Sequence edits in a minibinder against a DUF4340 domain-containing protein

The target is a DUF4340 domain-containing protein from a Lachnospiraceae bacterium.

Target sequence: MIWADFEDISGVKISLEEVEYELTVKEEGKEKIWYYQDDEIETDDFRNALNSLSASAFTEEEPADKEEISLTLQIDNENQPEAEIELYRYDGNKCLAVVDGEPVSLVDRSHVVDLIEAVNAIVLN

Starting binder sequence: SSSYYNISPRMAELIEKLAKDRKNFSAYQELKSELKYVIKNGSKEEIEKQFKGVEELGAKKGVKAFIKLLFIQLLFLYLKKN

Here is the predicted structure of the unmutated complex.
């Protein structure tokens, strides 16, 4: 069951421009605190970009162009499930979202750019 | 009255609409709004029950990936709740 597993989220693995980055999260008291390497990070821009990926159209088309960015949510429990979203270029205005290998929707490319920029702000200082 | 996995009749209806027409964007957005309401107003146990029901019915109706995309978007809203 995917939702209950999210309580045990331990990080997000990010693939961007053929480089893999890892954000980690630790529960400290009642809070989850996010880190890149050993530095606490702000996730507001990253979170907002993910929320803004709302579908602009649904599709069953397979990806035919390069991957712009992918995210793998890592869950640290006995099942160790992962949830993956891959964002491929579709055209100048849209990206194709693929979730666990299944094409789902087109999303506005501007929101994927926001996501990439949020990741770069974290991993490039 | 319902076999819909501890979810409201309206949520079940929205999942059925998506199963019949995967281009039904308004049904997707309305389902998202219903789940946002559950996150804001529900106990941890109620949230887990309703999201489990949505996931299970979505899988049965062949729209599991749509539901998972929705859950990924809502995850950080849930994690920011006090």
């Amino acid at each position: 069951m995917i939702w209950a597993d999210f309580e045990d989220i331990s990080g997000v693995k990010i693939s961007l421009e053929e480089v893999e980055y890892e954000l980690t999260v630790k529960e400290e008291g009642k809070e989850k605190i996010w880190y890149y390497q050993d530095d606490e990070i702000e996730t507001d821009d990253f979170r907002n970009a993910l929320n803004s990926l709302s579908a602009s159209a649904f599709t069953e088309e397979e990806p035919a162009d390069k991957e712009e960015i992918s995210l793998t949510l890592q869950i640290d429990n006995e099942n160790q499930p992962e949830a993956e979203i891959e964002l491929y270029r579709y055209d100048g205005n849209k990206c194709l979202a693929v979730v666990d290998g299944e094409p789902v929707s087109l999303v506005d490319r501007s929101h994927v750019v926001d996501l990439i920029e949020a990741v770069n702000a974290i991993v490039l200082n | 009255s319902s076999s819909y996995y501890n979810i409201s009749p309206r949520m079940a209806e929205l999942i059925e609409k998506l199963a019949k027409d995967r281009k039904n964007f308004s049904a997707y957005q309305e389902l998202k709004s219903e789940l946002k309401y559950v996150i804001k107003n529900g106990s941890k146990e109620e949230i887990e029950k309703q999201f489990k029901g949505v996931e299970e019915l979505g899988a049965k109706k062949g729209v599991k990936a749509f539901i998972k995309l929705l859950f990924i978007q809502l995850l950080f809203l849930y994690l920011k709740k006090n």

All structures and binding outcomes here are computed, and none has been measured.

1. K80S is predicted to be favorable for binding the target. In the starting design, K80 of binder helix 4 forms a salt bridge with target D44 but also lies against the like-charged target R47. Serine gives up the bridge and only grazes R47, while binder L18 gains contact with target F58. A small, neutral side chain plausibly suits this mixed-charge patch better than lysine. The mutant becomes the current lead.

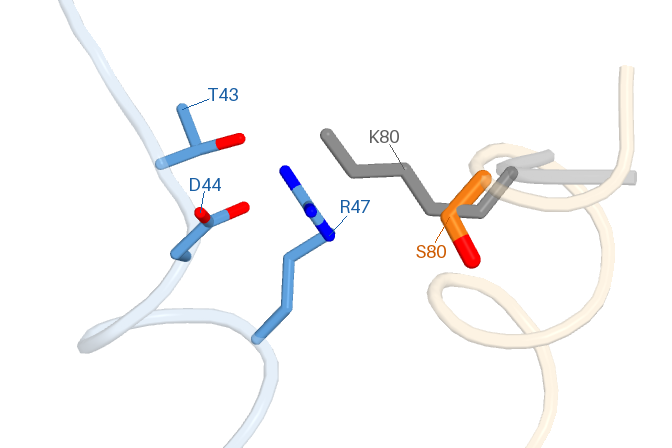
K80S near target T43, D44 and R47, with the old side chain gray, the new one orange and target residues blue. Here and below, any dashes link polar atoms that lie close in one sampled model; some don't hold up in repeat predictions, and the text doesn't count them.

2. If K23R, F66M, F71L and Q73D are tested together, the mutant should come out far behind the current lead. It has no reliable modelled placement on the target. In the lead, loop residue K23 just reaches target F58. In helix 4, F66 rests on target F58 and V104, F71 covers target W3 and F6, and Q73 hydrogen-bonds to the backbone of target L53. Losing both aromatic rings may weaken the hydrophobic packing, but no edit is isolated.

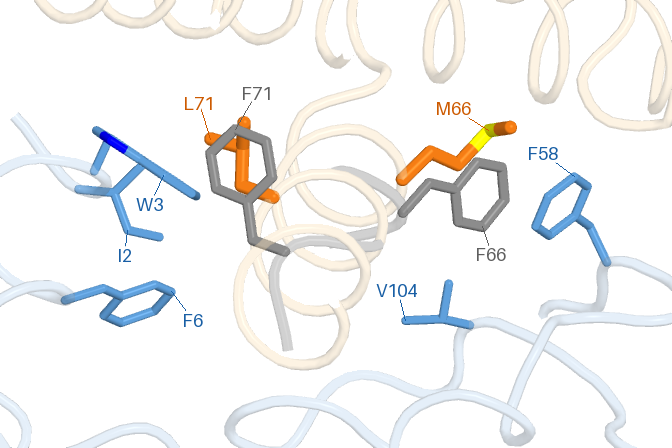
F71L and F66M with target I2, W3, F6, F58 and V104.

3. With E55R and L74M on the binder, predicted binding is sharply down against the current lead. E55, in helix 3, lies against target I2, and L74, in helix 4, lightly brushes target W3 and N51. The mutant reverses a charge and introduces a more flexible side chain near the target's N-terminus. No dependable complex emerges to show which matters.

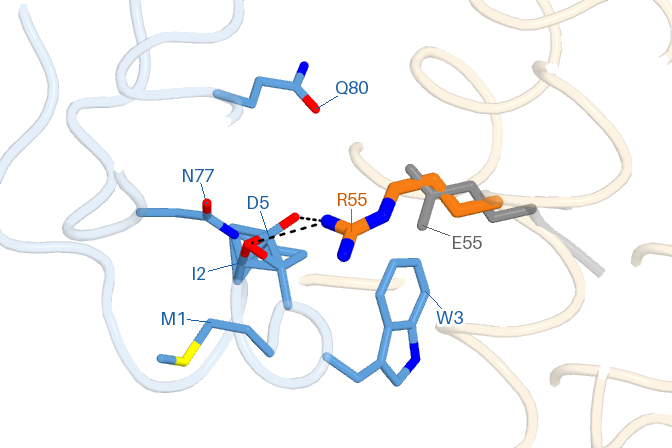
E55R with target M1, I2, W3, D5, N77 and Q80.

4. L77I, in binder helix 4, is predicted to disfavor binding. The leucine has no persistent target contact, whereas isoleucine meets target N51. Binder K68 also gains packing on target D100 and a hydrogen bond to the backbone of target E82. These added contacts do not explain the decline, and the lead keeps leucine.

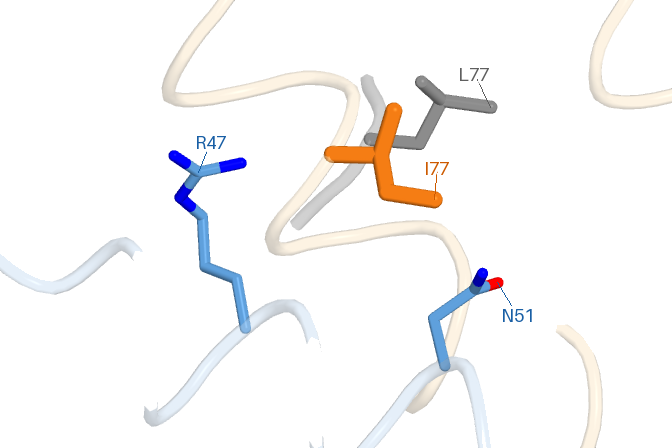
L77I beside target R47 and N51.

5. The pairing of F66Y with L77I is computed to be unfavorable. Tyrosine keeps the ring contacts that F66 makes with target F58 and V104, and I77 now only skims target N51. Since L77I alone also falls behind the current lead, the loss cannot be assigned to the tyrosine.

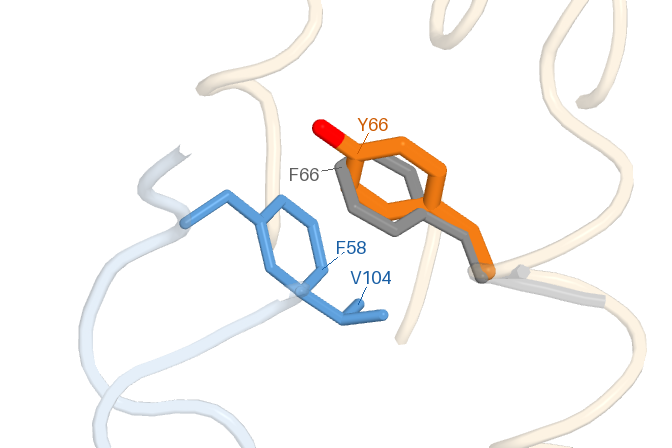
F66Y against target F58 and V104.

6. A mutant carrying R22K, K36E, F66Y and Q73E should come out ahead of the current lead. The binder shifts on the target. E73 trades the glutamine's hydrogen bond to the backbone of target L53 for one to that of target A55, and lies against target S54. A carboxylate is a good acceptor for an exposed backbone NH. K22 loses the arginine's salt bridge with target E60, E36 in helix 2 loses a faint contact with target N51, and Y66 keeps target F58 but not V104.

Elsewhere, binder K68, L69 and I72 gain packing on target D100, V104 and L73, respectively, while binder L18, K32 and K44 lose contacts. The reseating of helix 4 may underlie the gain, though no single edit can be credited. All four are carried forward.

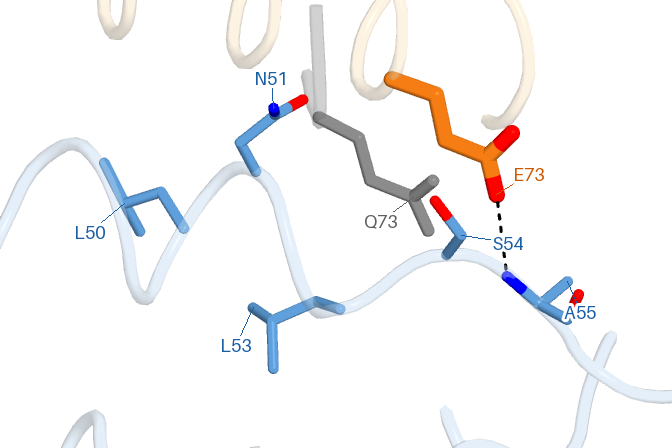
Q73E with target L50, N51, L53, S54 and A55.

7. With K22R, F51M, L77Y and S80E, modelled binding is far down from the current lead. R22 does not recover the bridge to target E60, and M51, in helix 3, meets target W3 as the phenylalanine does. Y77 loses a backbone hydrogen bond to target N51, and E80 leaves N51 to graze target R47. Despite gains elsewhere, binder I72 releases target L73, and binder L74 and Y78 release target F6, suggesting a less well seated helix 4.

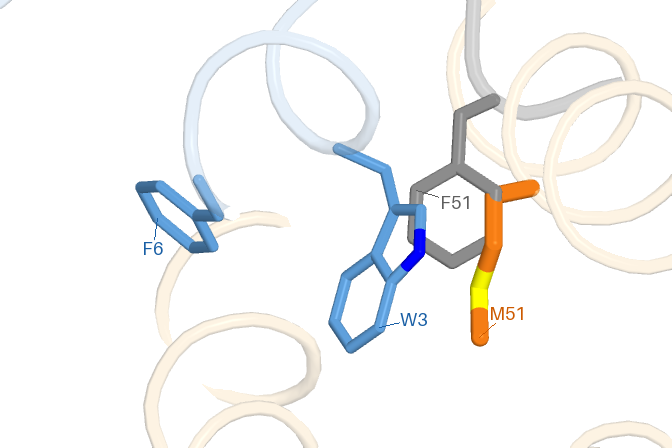
F51M near target W3 and F6.

8. Y28F, Q29E, I72V and E73P together strongly disfavor predicted binding. In helix 2, F28 keeps target F58 and adds A55, while position 29 stays peripheral. The binder shifts, and the shorter V72 meets target I85 instead of L73, A83 and V99. P73 contacts target L50 but loses the hydrogen bond to target A55, and binder L74 and L79 also lose contacts. Proline lacks the backbone NH that a helix needs, making it a likely but unisolated cause.

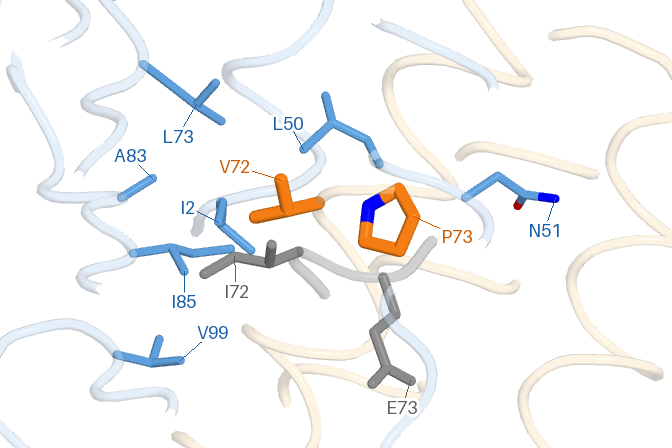
I72V and E73P with target I2, L50, N51, L73, A83, I85 and V99.

9. The combination of F25L, A65G, L75N and L79K is predicted to be highly unfavorable, and it finds no trustworthy docking position. In the current lead, F25 of helix 2 lies over target A55, S56 and F58, and A65 meets target E102. Further along helix 4, L75 fits against target I2, F6 and I9, and L79 against target I9 and R47. Polar replacements for these leucines probably suit that largely nonpolar surface poorly, and glycine may also loosen the helix.

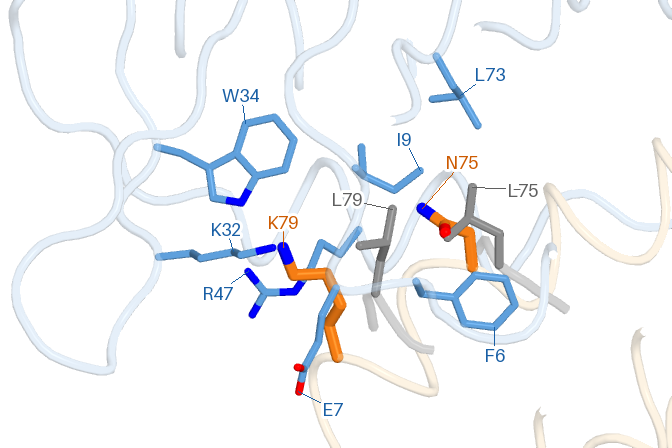
L75N and L79K with target F6, E7, I9, K32, W34, R47 and L73.

10. If Y78R and S80R are tested, they are expected to finish behind the current lead. Y78, in helix 4, covers target F6 and E7, whereas arginine contacts target W3 instead, and binder L74 also loses F6. R80 keeps target N51 and adds a backbone hydrogen bond with target R47, but returns a positive charge to that neighborhood. Either the charge or the uncovering of F6 could account for the decline.

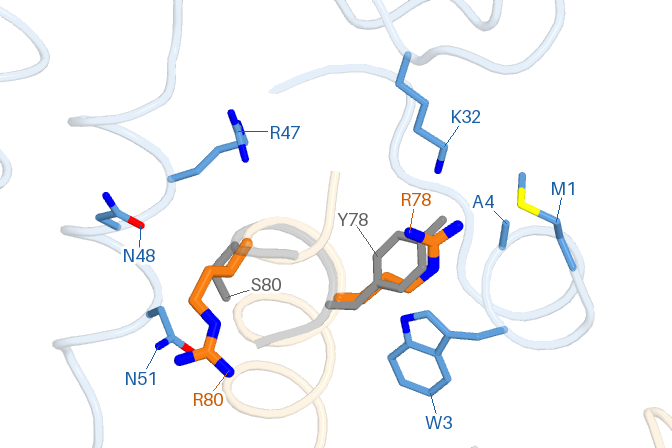
Y78R and S80R with target M1, W3, A4, K32, R47, N48 and N51.

11. With F71Y and N82D on the binder, computed binding is down. Y71 retains the contacts with target I2 and W3 but adds a hydroxyl to a hydrophobic site. The terminal D82 remains at the fringe of target R47 without forming a salt bridge. Binder F76 gains target L53, while binder I72 and L79 lose packing on target L73 and R47, respectively. The cost may lie in these indirect changes.

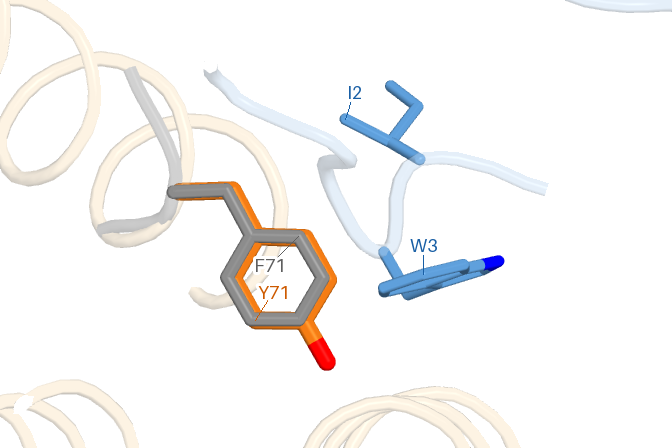
F71Y against target I2 and W3.

12. K22Q with L79A is predicted to disfavor binding heavily, leaving no credible bound arrangement. In the current lead, K22 only skirts target F58 and E60, while L79 nestles against target I9 and R47. Alanine is too short to fill the leucine's space, but the simultaneous loss of charge at position 22 prevents a clean attribution.

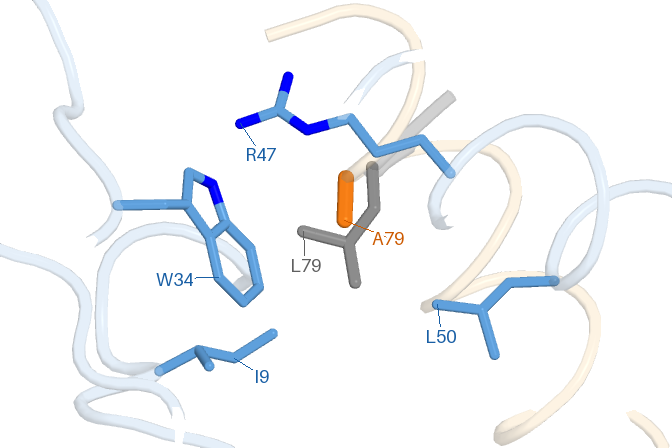
L79A with target I9, W34, R47 and L50.

13. K22I alone is very unfavorable in the prediction. Like lysine, isoleucine makes only glancing contact with target F58 and E60. Farther away, binder I39 and Y78 gain target W3, Y78 leaves target F6, and binder I72 leaves target L73. A flexible cation may suit a loop near E60 better than a branched hydrophobe, although the local contacts hardly explain so large a drop. Position 22 may therefore also contribute to the preceding mutant's decline.

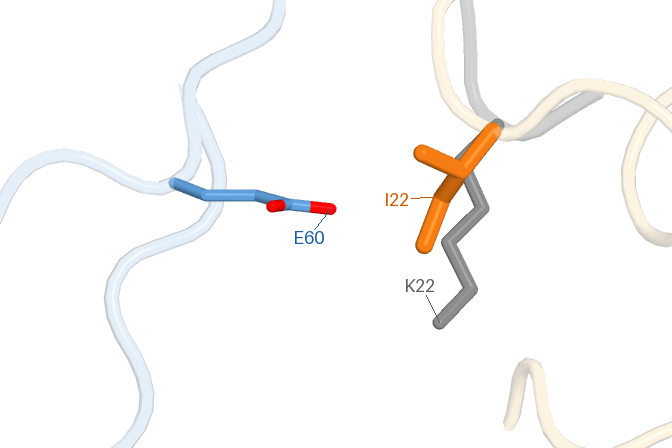
K22I near target E60.

14. Y28F, K52E, E73K and F76Y are expected to place the mutant far behind the current lead, and its position on the target is unresolved. In the lead, Y28 rests on target F58, and K52 of helix 3 brushes target W3. E73 hydrogen-bonds to the backbone of target A55, and F76 sits against target L50 and L73. Lysine cannot accept that hydrogen bond, and tyrosine would bring a hydroxyl toward the leucines. Either could contribute.

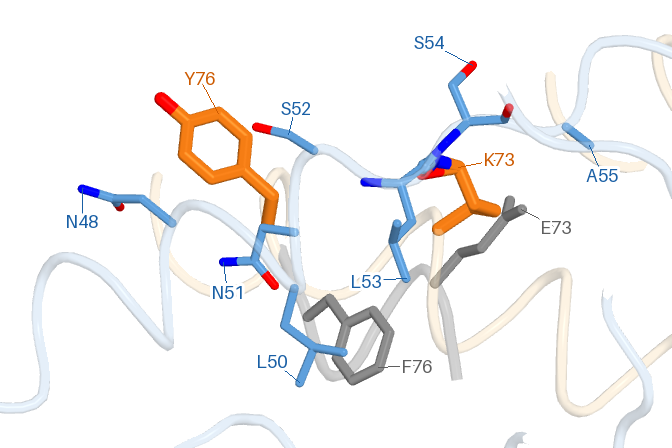
E73K and F76Y with target N48 and the stretch from L50 to A55.

15. With A65L, I72E, E73L and N82S, predicted binding falls steeply, and no convincing complex forms. In the current lead, I72 occupies a hydrophobic patch of target L73, A83 and V99, while E73 bonds to the target backbone. The edits invert this pattern, putting charge at the nonpolar site and a hydrocarbon at the polar one. Leucine 65 may also crowd target E102, whereas N82 has little contact to lose. Their separate effects are unknown.

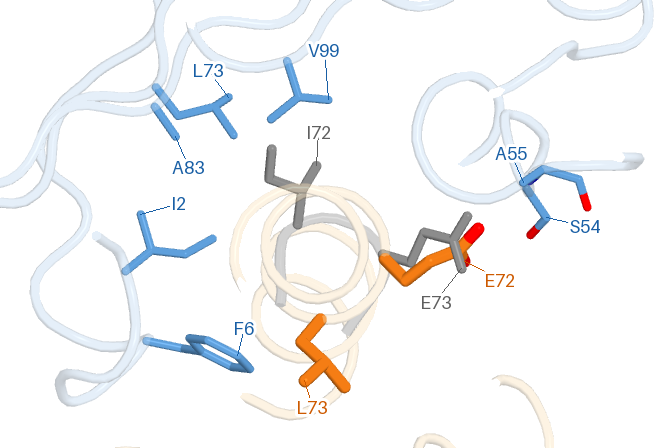
I72E and E73L, laid onto the earlier design's pose, with target I2, F6, S54, A55, L73, A83 and V99.

16. S80E is computed to disfavor binding markedly. Glutamate exchanges the serine's contact with target N51 for a salt bridge with target R47. Binder I72 gains target I85, but binder L74 loses target F6 and binder L79 loses its packing on R47. The bridge may draw R47 away from the leucine, and target D44 is a nearby like charge. Together with the lysine and arginine results, this suggests that position 80 is best kept small and uncharged.

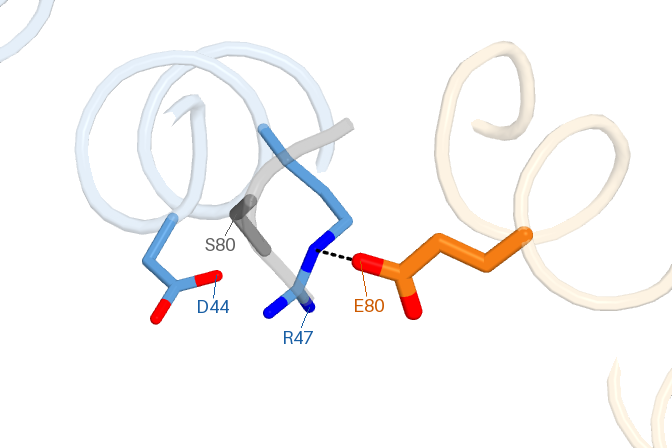
S80E, with the old binder laid onto the new pose, near target D44 and R47.

17. F25M with L77I is predicted to be favorable. Methionine keeps target A55, S56 and F58 and adds A57, perhaps because its flexible chain follows that strand more closely than a ring can. I77 loses the backbone hydrogen bond to target N51, but binder S80 now hydrogen-bonds to N51, and binder K22 forms a salt bridge with target E60. The earlier cost of L77I hints that F25M is responsible, but that cost arose in a different pose, and F25M is never tried alone. Both edits are kept.

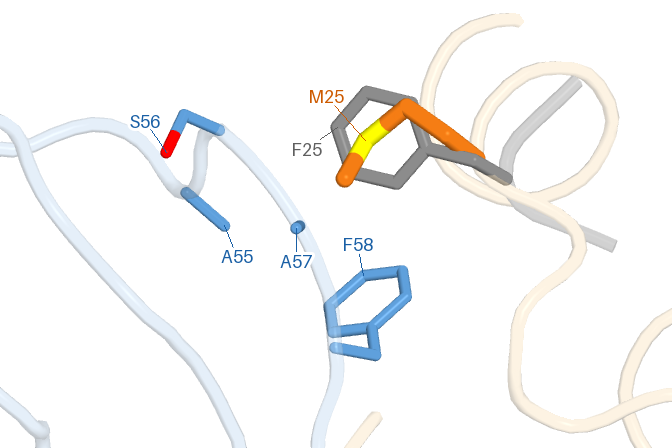
F25M against target A55, S56, A57 and F58.

The best design overall carries R22K, F25M, K36E, F66Y, Q73E, L77I and K80S. Its interface is confidently modelled, and it is predicted to bind far better than the starting design.

Final binder sequence: SSSYYNISPRMAELIEKLAKDKKNMSAYQELKSELEYVIKNGSKEEIEKQFKGVEELGAKKGVKAYIKLLFIELLFIYLSKN

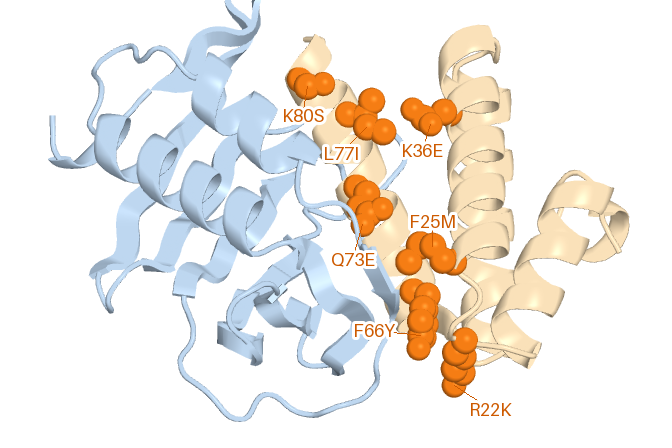
The final complex, with the target pale blue, the binder pale orange and side chains that differ from the start shown as orange spheres.

The predictions favor a binder whose helix 4 presents a continuous hydrophobic face. Binder F71, with F51 from helix 3, covers target W3, and binder L74, L75 and Y78 gather around target F6. Binder L69, I72 and F76 cover target V104, V99, A83, L73 and L50, while binder L79 reaches target I9, W34 and R47. A second patch, around target F58, takes methionine at binder position 25 and aromatic rings at 28 and 66.

At the margins, the favored polar groups are binder E73 for the backbone of target A55, K22 for target E60, K68 for target D100, and a small, neutral S80 for target N51. The predictions argue against isoleucine at binder position 22 and against charge at 80, even when it makes a salt bridge. On the weaker evidence of combined edits, they also discourage proline or lysine at 73 and smaller or more polar side chains at 71, 72, 75, 76 and 79.